Designing a nanobody against methylmalonyl-CoA epimerase

A phenylalanine on one of the target's strands lay in the middle of this site, with leucines and histidines nearby. The target was a methylmalonyl-CoA epimerase from Alphaproteobacteria, and the binder was a 114-residue nanobody. Every structure and effect described here was computed by a model, and none was measured.

Target sequence: MGIDVKEIIKTDKIDHIGIVVPNIEKALEHYKNVFNKIGSKPIISETQNVKISFIKFSNITLELIEPISEKSPISNFLKKNPLGGMHHIGLEVDDLNNTYSDAKNNDLEPLSKPVKGYHGRDLFFLHPKKMMNTLFEILSKN

Starting nanobody: QVQLQESGGGLVQAGGSLRLSCAASGSISSFIGAGWYRQAPGKQREFVAISVAGHILYAGSVKGRFTISRDNAKNTVYLQMNSLEPEDTAVYYCNVIDRSGSYWGQGTQVTVSA

Predicted complex (target, then binder):
């Protein structure tokens, strides 16, 4: 007896991998030396309490994130991981609102409704308990 | 197990401000983020604000007026609500997201009079 199972979330693209770092300038210099890749000029978001930079590869982007205060959402990650580490995976989808509805209806526990992030793309996160202890950010094309 | 205690709700005139607090106690094993939701009478619970993964995100109806913040040392999440409108009247719920689960407070009533 079989039940046809369709994908709950249709995605063909990892958009980015979020990496938390204790010092973004040192991380950028290190990755330049290791990979010969130059990251974007760090952007300071006072409202998000983070410093962010991007290192682009041909297929995905590394998003480097440094918390700039204890008010940052990711500062607890550094307390448990003082050297930094991989934090989340961003997945691109074609229809974010339908994806949200499908995720919610299939008990994947979206952490919010789709909302516009600081880069102008709509997004939501899935609770890592539903995703093998992995934090996924689901975001629109733009 | 995480237990949440909200406070700071009450009655306020339109244009006023309130600061909600959400104190977390118990076993917070691996904090992911925190958020605020609200439910007005006869409506579904709606998203207000969330802080997760380097993002601080707001519902469009509160952006620019509300600010979510945290005090890690006190395990407390805040919602600063400015320029309150009667449409903000609701029970406000704190949500703490930990790798062990998603935890909710009991709610605190906010009433904004015209």
């Amino acid at each position: 007896m079989g039940i046809d199972v369709k994908e709950i979330i249709k995605t063909d693209k990892i958009d980015h991998i979020g990496i938390v770092v204790p010092n973004i300038e040192k991380a950028l210099e290190h990755y330049k030396n290791v990979f010969n890749k130059i990251g974007s000029k760090p952007i300071i978001s006072e409202t998000q309490n983070v410093k962010i930079s991007f290192i682009k590869f041909s297929n995905i982007t590394l998003e480097l994130i440094e918390p700039i205060s204890e008010k940052s959402p990711i500062s607890n990650f550094l307390k448990k991981n003082p050297l930094g580490g991989m934090h989340h995976i961003g997945l691109e989808v074609d229809d974010l609102n339908n994806t949200y509805s499908d995720a919610k209806n299939n008990d994947l526990e979206p952490l919010s409704k789709p909302v516009k992030g600081y880069h102008g793309r709509d997004l939501f996160f899935l609770h890592p308990k539903k995703m093998m202890n992995t934090l996924f950010e689901i975001l629109s094309k733009n | 197990q995480v237990q949440l205690q909200e406070s700071g709700g009450g009655l306020v005139q339109a244009g006023g401000s309130l600061r909600l607090s959400c104190a977390a106690s118990g076993s917070i094993s691996s904090f992911i983020g925190a958020g605020w939701y609200r439910q007005a009478p006869g409506k579904q619970r709606e998203f207000v604000a969330i802080s997760v993964a380097g993002h601080i995100l707001y519902a469009g109806s509160v952006k620019g007026r509300f600010t979510i913040s945290r005090d890690n040392a006190k395990n407390t999440v805040y919602l600063q609500m400015n320029s309150l409108e009667p449409e903000d009247t609701a029970v406000y719920y704190c949500n703490v997201i930990d790798r062990s689960g998603s935890y909710w407070g009991q709610g605190t009533q906010v009433t904004v009079s015209a």

Numbering runs sequentially along each chain, with no antibody scheme. In the starting model, the binder's CDR2 residues V52, A53 and H55 gathered around that phenylalanine, F125, while CDR3 reached the target's H127 and N133. Each variant was compared with the current lead, the best design up to that point.

1. Swapping L to E at position 57 and R to I at position 99 sharply weakened predicted binding. The binder's L57, in CDR2, had rested on the target's V115 and L123, and R99, in CDR3, had hydrogen bonded to the target's N133. The variant had no reliable docked structure. A charge against a greasy patch and the loss of polar groups were both plausible costs, but they could not be separated.

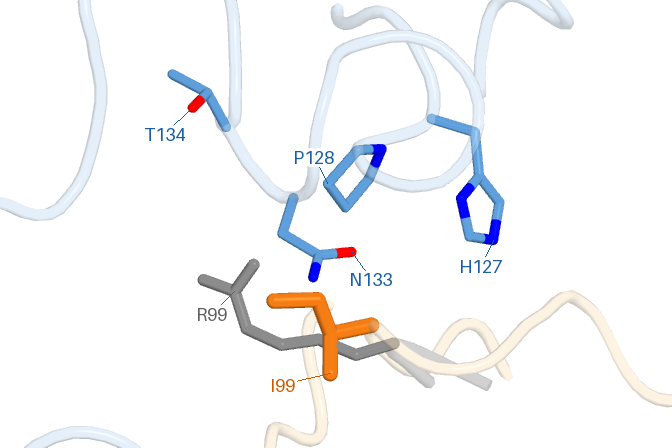
R to I at position 99 near the target's H127, P128 and N133, with the old side chain gray, the new one orange and target residues blue. Throughout, dashed lines are the polar contacts of just the one model drawn; the text goes by what most predictions agree on, which may be fewer bonds.

2. The model suggested that L to I at position 57 with G to Y at position 101 left affinity far lower. The binder's G101, in CDR3, had used its backbone to hydrogen bond to the target's H127. Tyrosine could have crowded that spot, and isoleucine, which branches closer to the backbone than leucine, could have fitted the target's V115 and L123 poorly. With no dependable pose, both remained guesses.

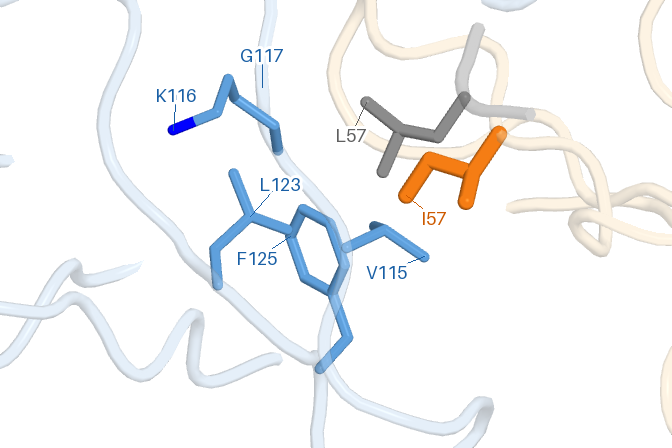
L to I at position 57, with the target's V115, L123 and F125.

3. The variant with S to V at position 30 and L to I at position 57 gave a large predicted affinity loss. The binder's S30, in CDR1, had only grazed the target's K80, and again the model could not settle on a pose. Suspicion fell on the shared isoleucine swap, although it was never tested alone.

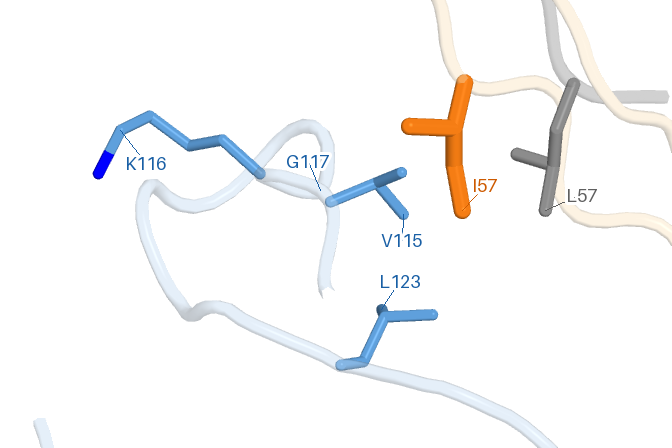
L to I at position 57, beside the target's V115, K116, G117 and L123.

4. It seemed from the model that F to L at position 31 with R to G at position 99 left affinity lower. The binder's F31, in CDR1, had leaned on the target's helical N76. Leucine offered less surface, and glycine had no side chain to bond with the target's N133. Either might have mattered, but the pose was too uncertain to tell. The starting design remained the current lead.

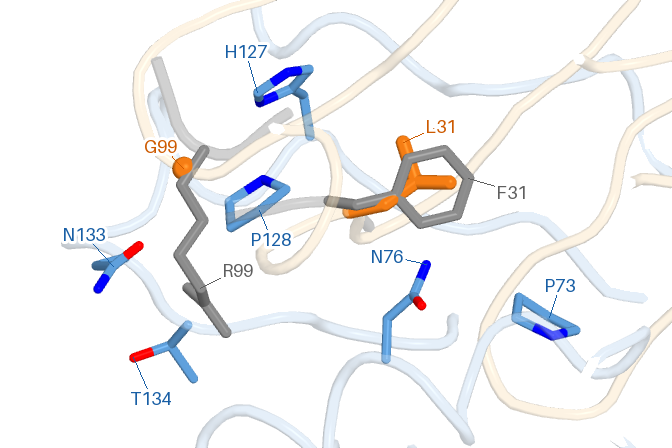
R to G at position 99 and F to L at position 31, with the target's N76, P128 and N133.

5. As for V to I at position 52 and I to M at position 56, the binder was predicted to bind better. In CDR2, I52 lay on the target's F125 as valine had, and M56 kept both the packing and the backbone hydrogen bond to the target's Q48. The binder's I50 lost its contact with the target's S112. Slightly longer nonpolar side chains may have fitted more snugly, though the contacts showed no clear reason for the gain. Both swaps were carried forward.

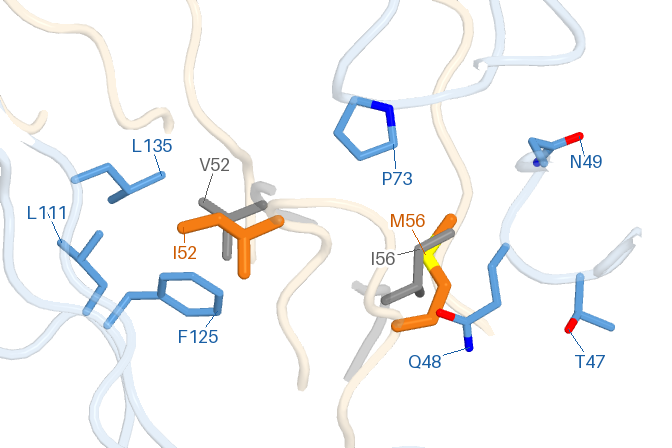
I to M at position 56 and V to I at position 52, with the target's Q48, L111 and F125.

6. Swapping I to L at position 52 and A to Q at position 53 greatly weakened computed binding. Both binder positions had sat against the target's F125, and the variant could not be placed reliably. Leucine changed the branching, while glutamine put a long polar group where a methyl had been. I would infer that space around this ring was tight, without knowing which swap cost more.

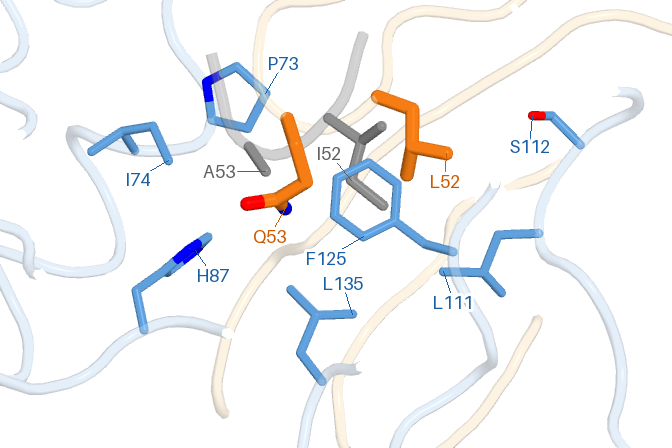
A to Q at position 53 and I to L at position 52, with the target's I74, H87 and F125.

7. The model suggested that I to F at position 97 with S to N at position 100 left affinity lower than before. In CDR3, I97 had touched the target's L111 and H127, whereas phenylalanine kept only L111. The binder's S100 had made a backbone hydrogen bond to the target's K129, which asparagine merely brushed. Hydrogen bonds from the binder's N72 to the target's S75 and from R99 to the target's N133 also went. The bulkier pair may have nudged the loop out of place.

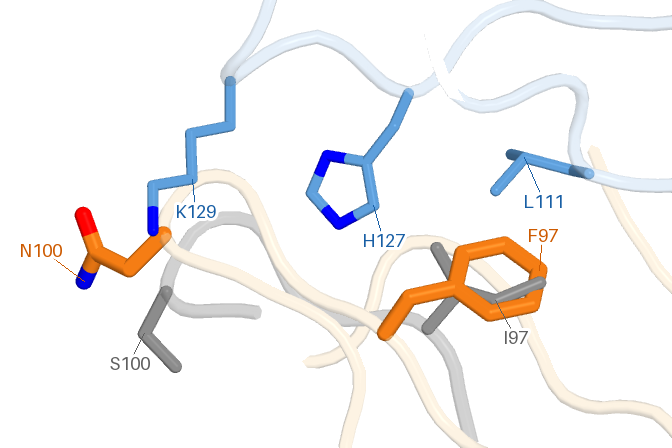
I to F at position 97 and S to N at position 100, with the target's L111, H127 and K129.

8. The variant with S to N at position 30 and I to A at position 52 showed a steep predicted affinity loss. No trustworthy pose emerged. Since the binder's S30 had hardly reached the target's K80, the likelier cause was alanine removing most of the side chain that had covered the target's F125.

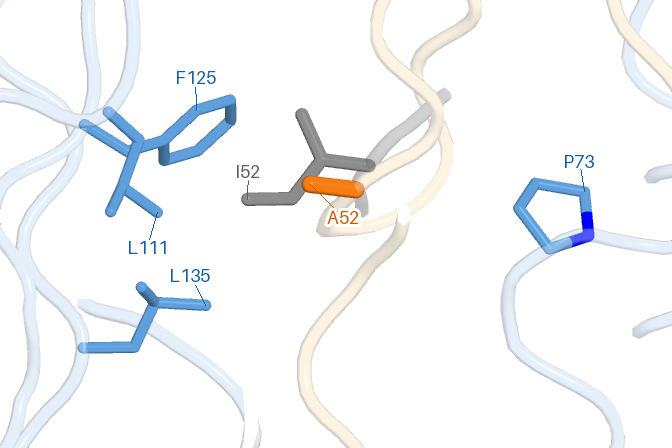
I to A at position 52, with the target's L111, F125 and L135.

9. It seemed that R to Y at position 99 with G to S at position 101 left modelled affinity higher. Arginine's contacts had centered on the target's N133. Tyrosine packed against F77, P128 and N133, hydrogen bonded to the backbone of H87, and made a backbone-to-backbone bond with K129. The binder's S101 kept glycine's bond to the target's H127. Elsewhere, the binder's R70 gained a bond to the backbone of the target's P73, while its F47 lost V115 and its D98 lost H127. The wider reach at 99 may have helped, but the credit belonged to the pair, and both entered the current lead.

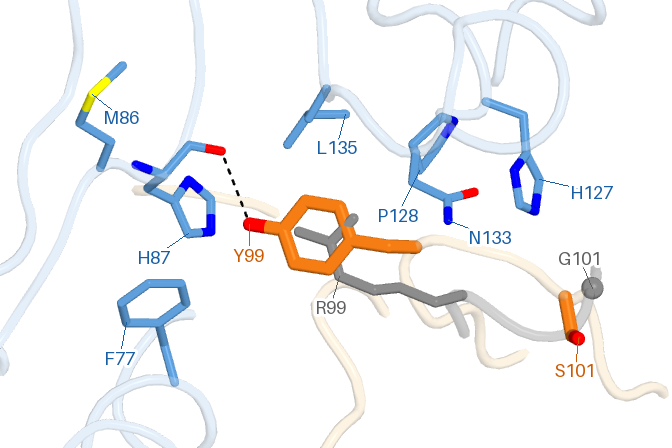
R to Y at position 99 and G to S at position 101, with the target's F77, H87, H127, P128 and N133.

10. As for I to V at position 32 and Y to N at position 99, the binder was expected to bind about as well as before. V32, in CDR1, still met the target's P128 and L135. N99 gave up the target's F77 and H87 but kept P128, N133 and the K129 backbone bond, and added a hydrogen bond to N133. The binder's S29 and S102 also bonded to the target's K80 and E109, respectively. An aromatic ring thus looked optional at 99. Neither swap was kept.

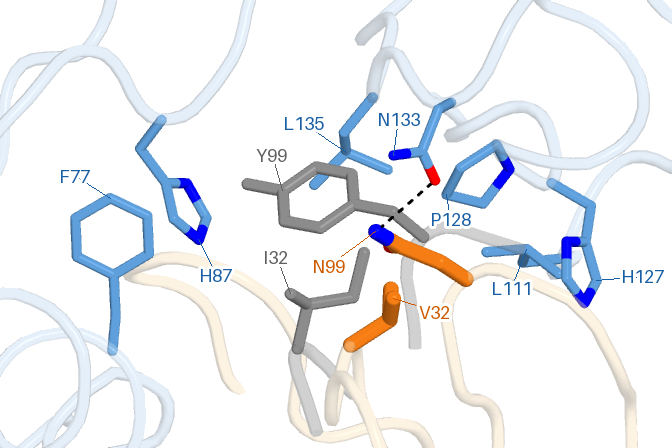
Y to N at position 99 and I to V at position 32, with the target's F77, P128, N133 and L135.

11. Swapping Y to L at position 58 and D to K at position 98 left predicted binding essentially unchanged. Before and after, binder position 58 only skimmed the target's V115, and 98 only skimmed H127 and P128, which probably explained why even a charge reversal was tolerated. The binder's I32 lost the target's L135, and Y99 lost F77 and H87, at no evident net cost. The current lead stood.

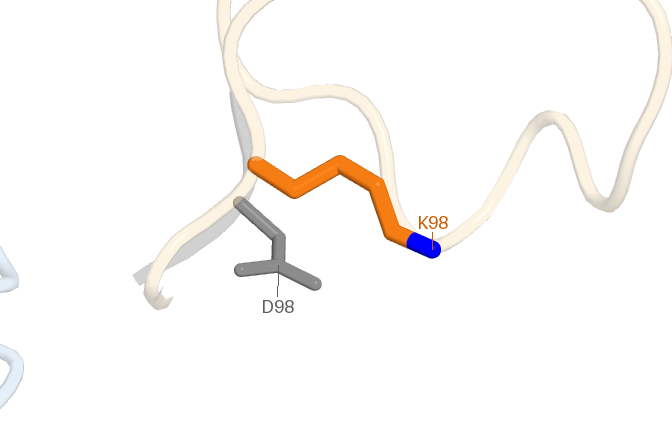
D to K at position 98, with no target residue close enough to be drawn.

12. The model suggested that G to E at position 54 with I to V at position 97 left affinity higher than before. Glycine, in CDR2, had made little contact, but glutamate packed against the target's I52, E63, I65 and Y118. It also sat near the like charges of the target's E63 and E137, so any benefit presumably came from filling space. V97 kept the target's L111 and H127. Among other shifts, the binder's F47 regained the target's V115 and H55 reached L123, while the binder's I32 and I52 lost L135. Neither swap was isolated, and both joined the current lead.

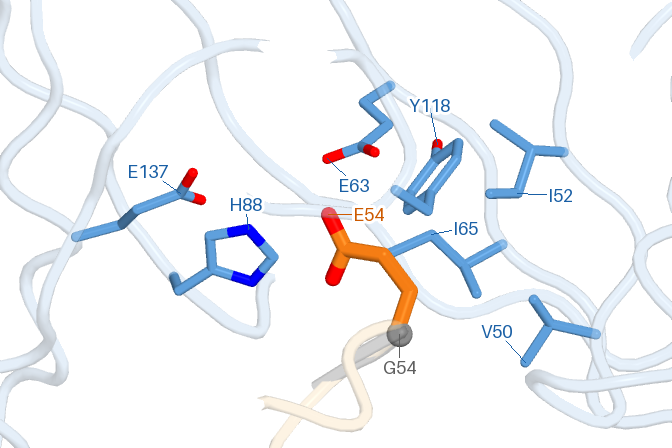
G to E at position 54, with the target's I52, E63, I65, Y118 and E137.

13. The variant with S to T at position 29 and L to Y at position 57 gave a large predicted affinity loss. The binder's S29, in CDR1, had only brushed the target's K80, and threonine made no lasting contact. Tyrosine kept the target's V115 but traded L123 for K116 and G117. Despite new CDR1 contacts, framework residues suffered: the binder's Y37, F47 and R70 lost their holds on the target's L111, S112 and P73, respectively. The larger ring may have shifted how the binder sat.

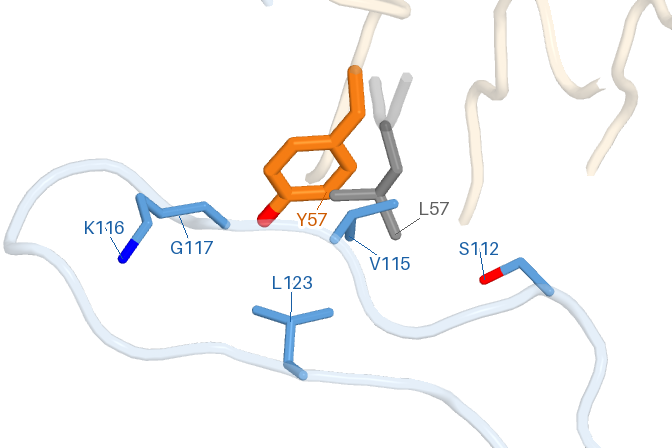
L to Y at position 57, with the target's V115, K116, G117 and L123.

14. It seemed that S to V at position 51 with A to I at position 53 left computed affinity far lower. In CDR2, V51 pressed on the target's P73, which serine had hardly touched. I53 extended beyond the target's F125 to I74, H87, H88 and L135. However, the binder's E54 lost the target's I65, L57 lost L123 and R70 lost P73. The added bulk may have displaced its neighbors, a reminder that more contacts need not mean a better fit.

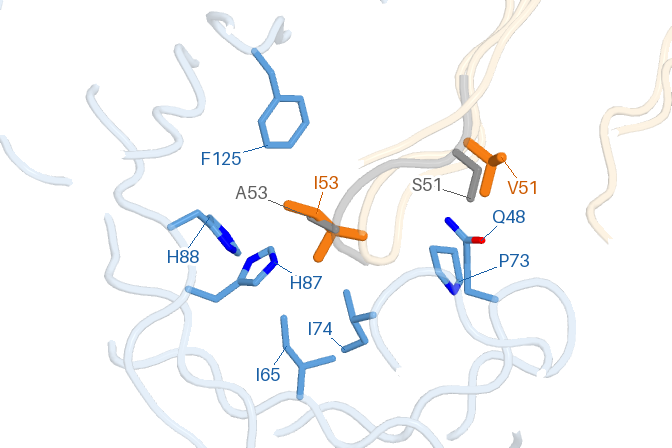
A to I at position 53 and S to V at position 51, with the target's P73, I74, H87, H88 and F125.

15. As for L to R at position 57 and Y to S at position 99, the binder was predicted to bind much worse. Arginine still reached the target's V115 and L123, adding G117 and a bond to the backbone of R121, but the binder's H55 lost the target's Y118 and H119. Serine gave up tyrosine's packing on the target's P128 and N133 and its K129 backbone bond, and the binder's S102 lost its bond to H127. Both loops appeared disturbed, so neither swap could be blamed alone.

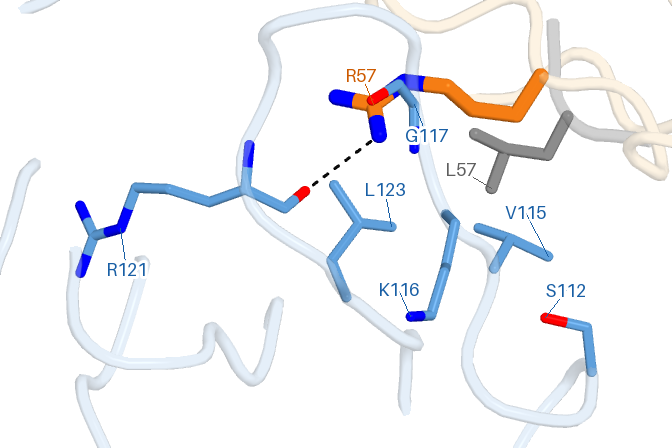
L to R at position 57, with the target's V115, G117, R121 and L123.

The best design overall was variant 12, with a confidently modelled interface and far better predicted binding than the start. It carried V to I at position 52, G to E at 54, I to M at 56, I to V at 97, R to Y at 99 and G to S at 101.

Final nanobody: QVQLQESGGGLVQAGGSLRLSCAASGSISSFIGAGWYRQAPGKQREFVAISIAEHMLYAGSVKGRFTISRDNAKNTVYLQMNSLEPEDTAVYYCNVVDYSSSYWGQGTQVTVSA

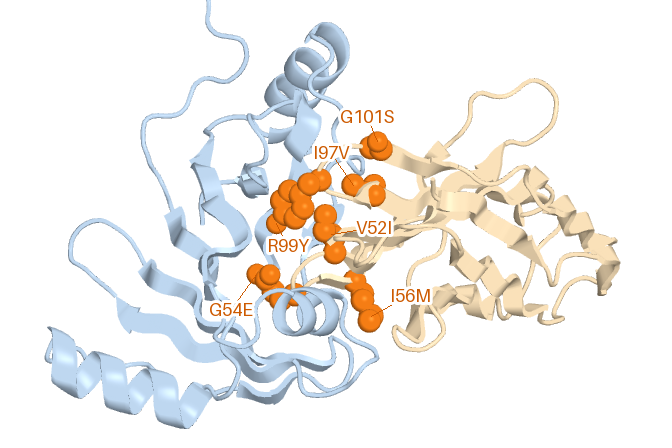
The whole final complex, with the target pale blue, the binder pale orange and side chains that differ from the start as orange spheres.

The predictions favored a closely fitted CDR2 over the target's F125, V115 and L123, though every inference came from paired swaps. That meant a beta-branched nonpolar residue at binder position 52, a small alanine at 53, and leucine at 57, where every replacement came with a large predicted loss. The binder's H55 was retained against the target's Y118 and F125, and methionine suited 56 beside Q48. Glutamate at 54 filled space by the target's I65 and Y118, despite the nearby acids.

In CDR3, the predictions favored a compact aliphatic residue at 97 against the target's L111 and H127, tyrosine or asparagine at 99 against P128 and N133, and a small residue at 101 bonding to H127 through its backbone. Positions 58 and 98 looked tolerant. The changes to avoid were added bulk at 53, 97 or 101, shrinking or rebranching 52, and replacing the leucine at 57.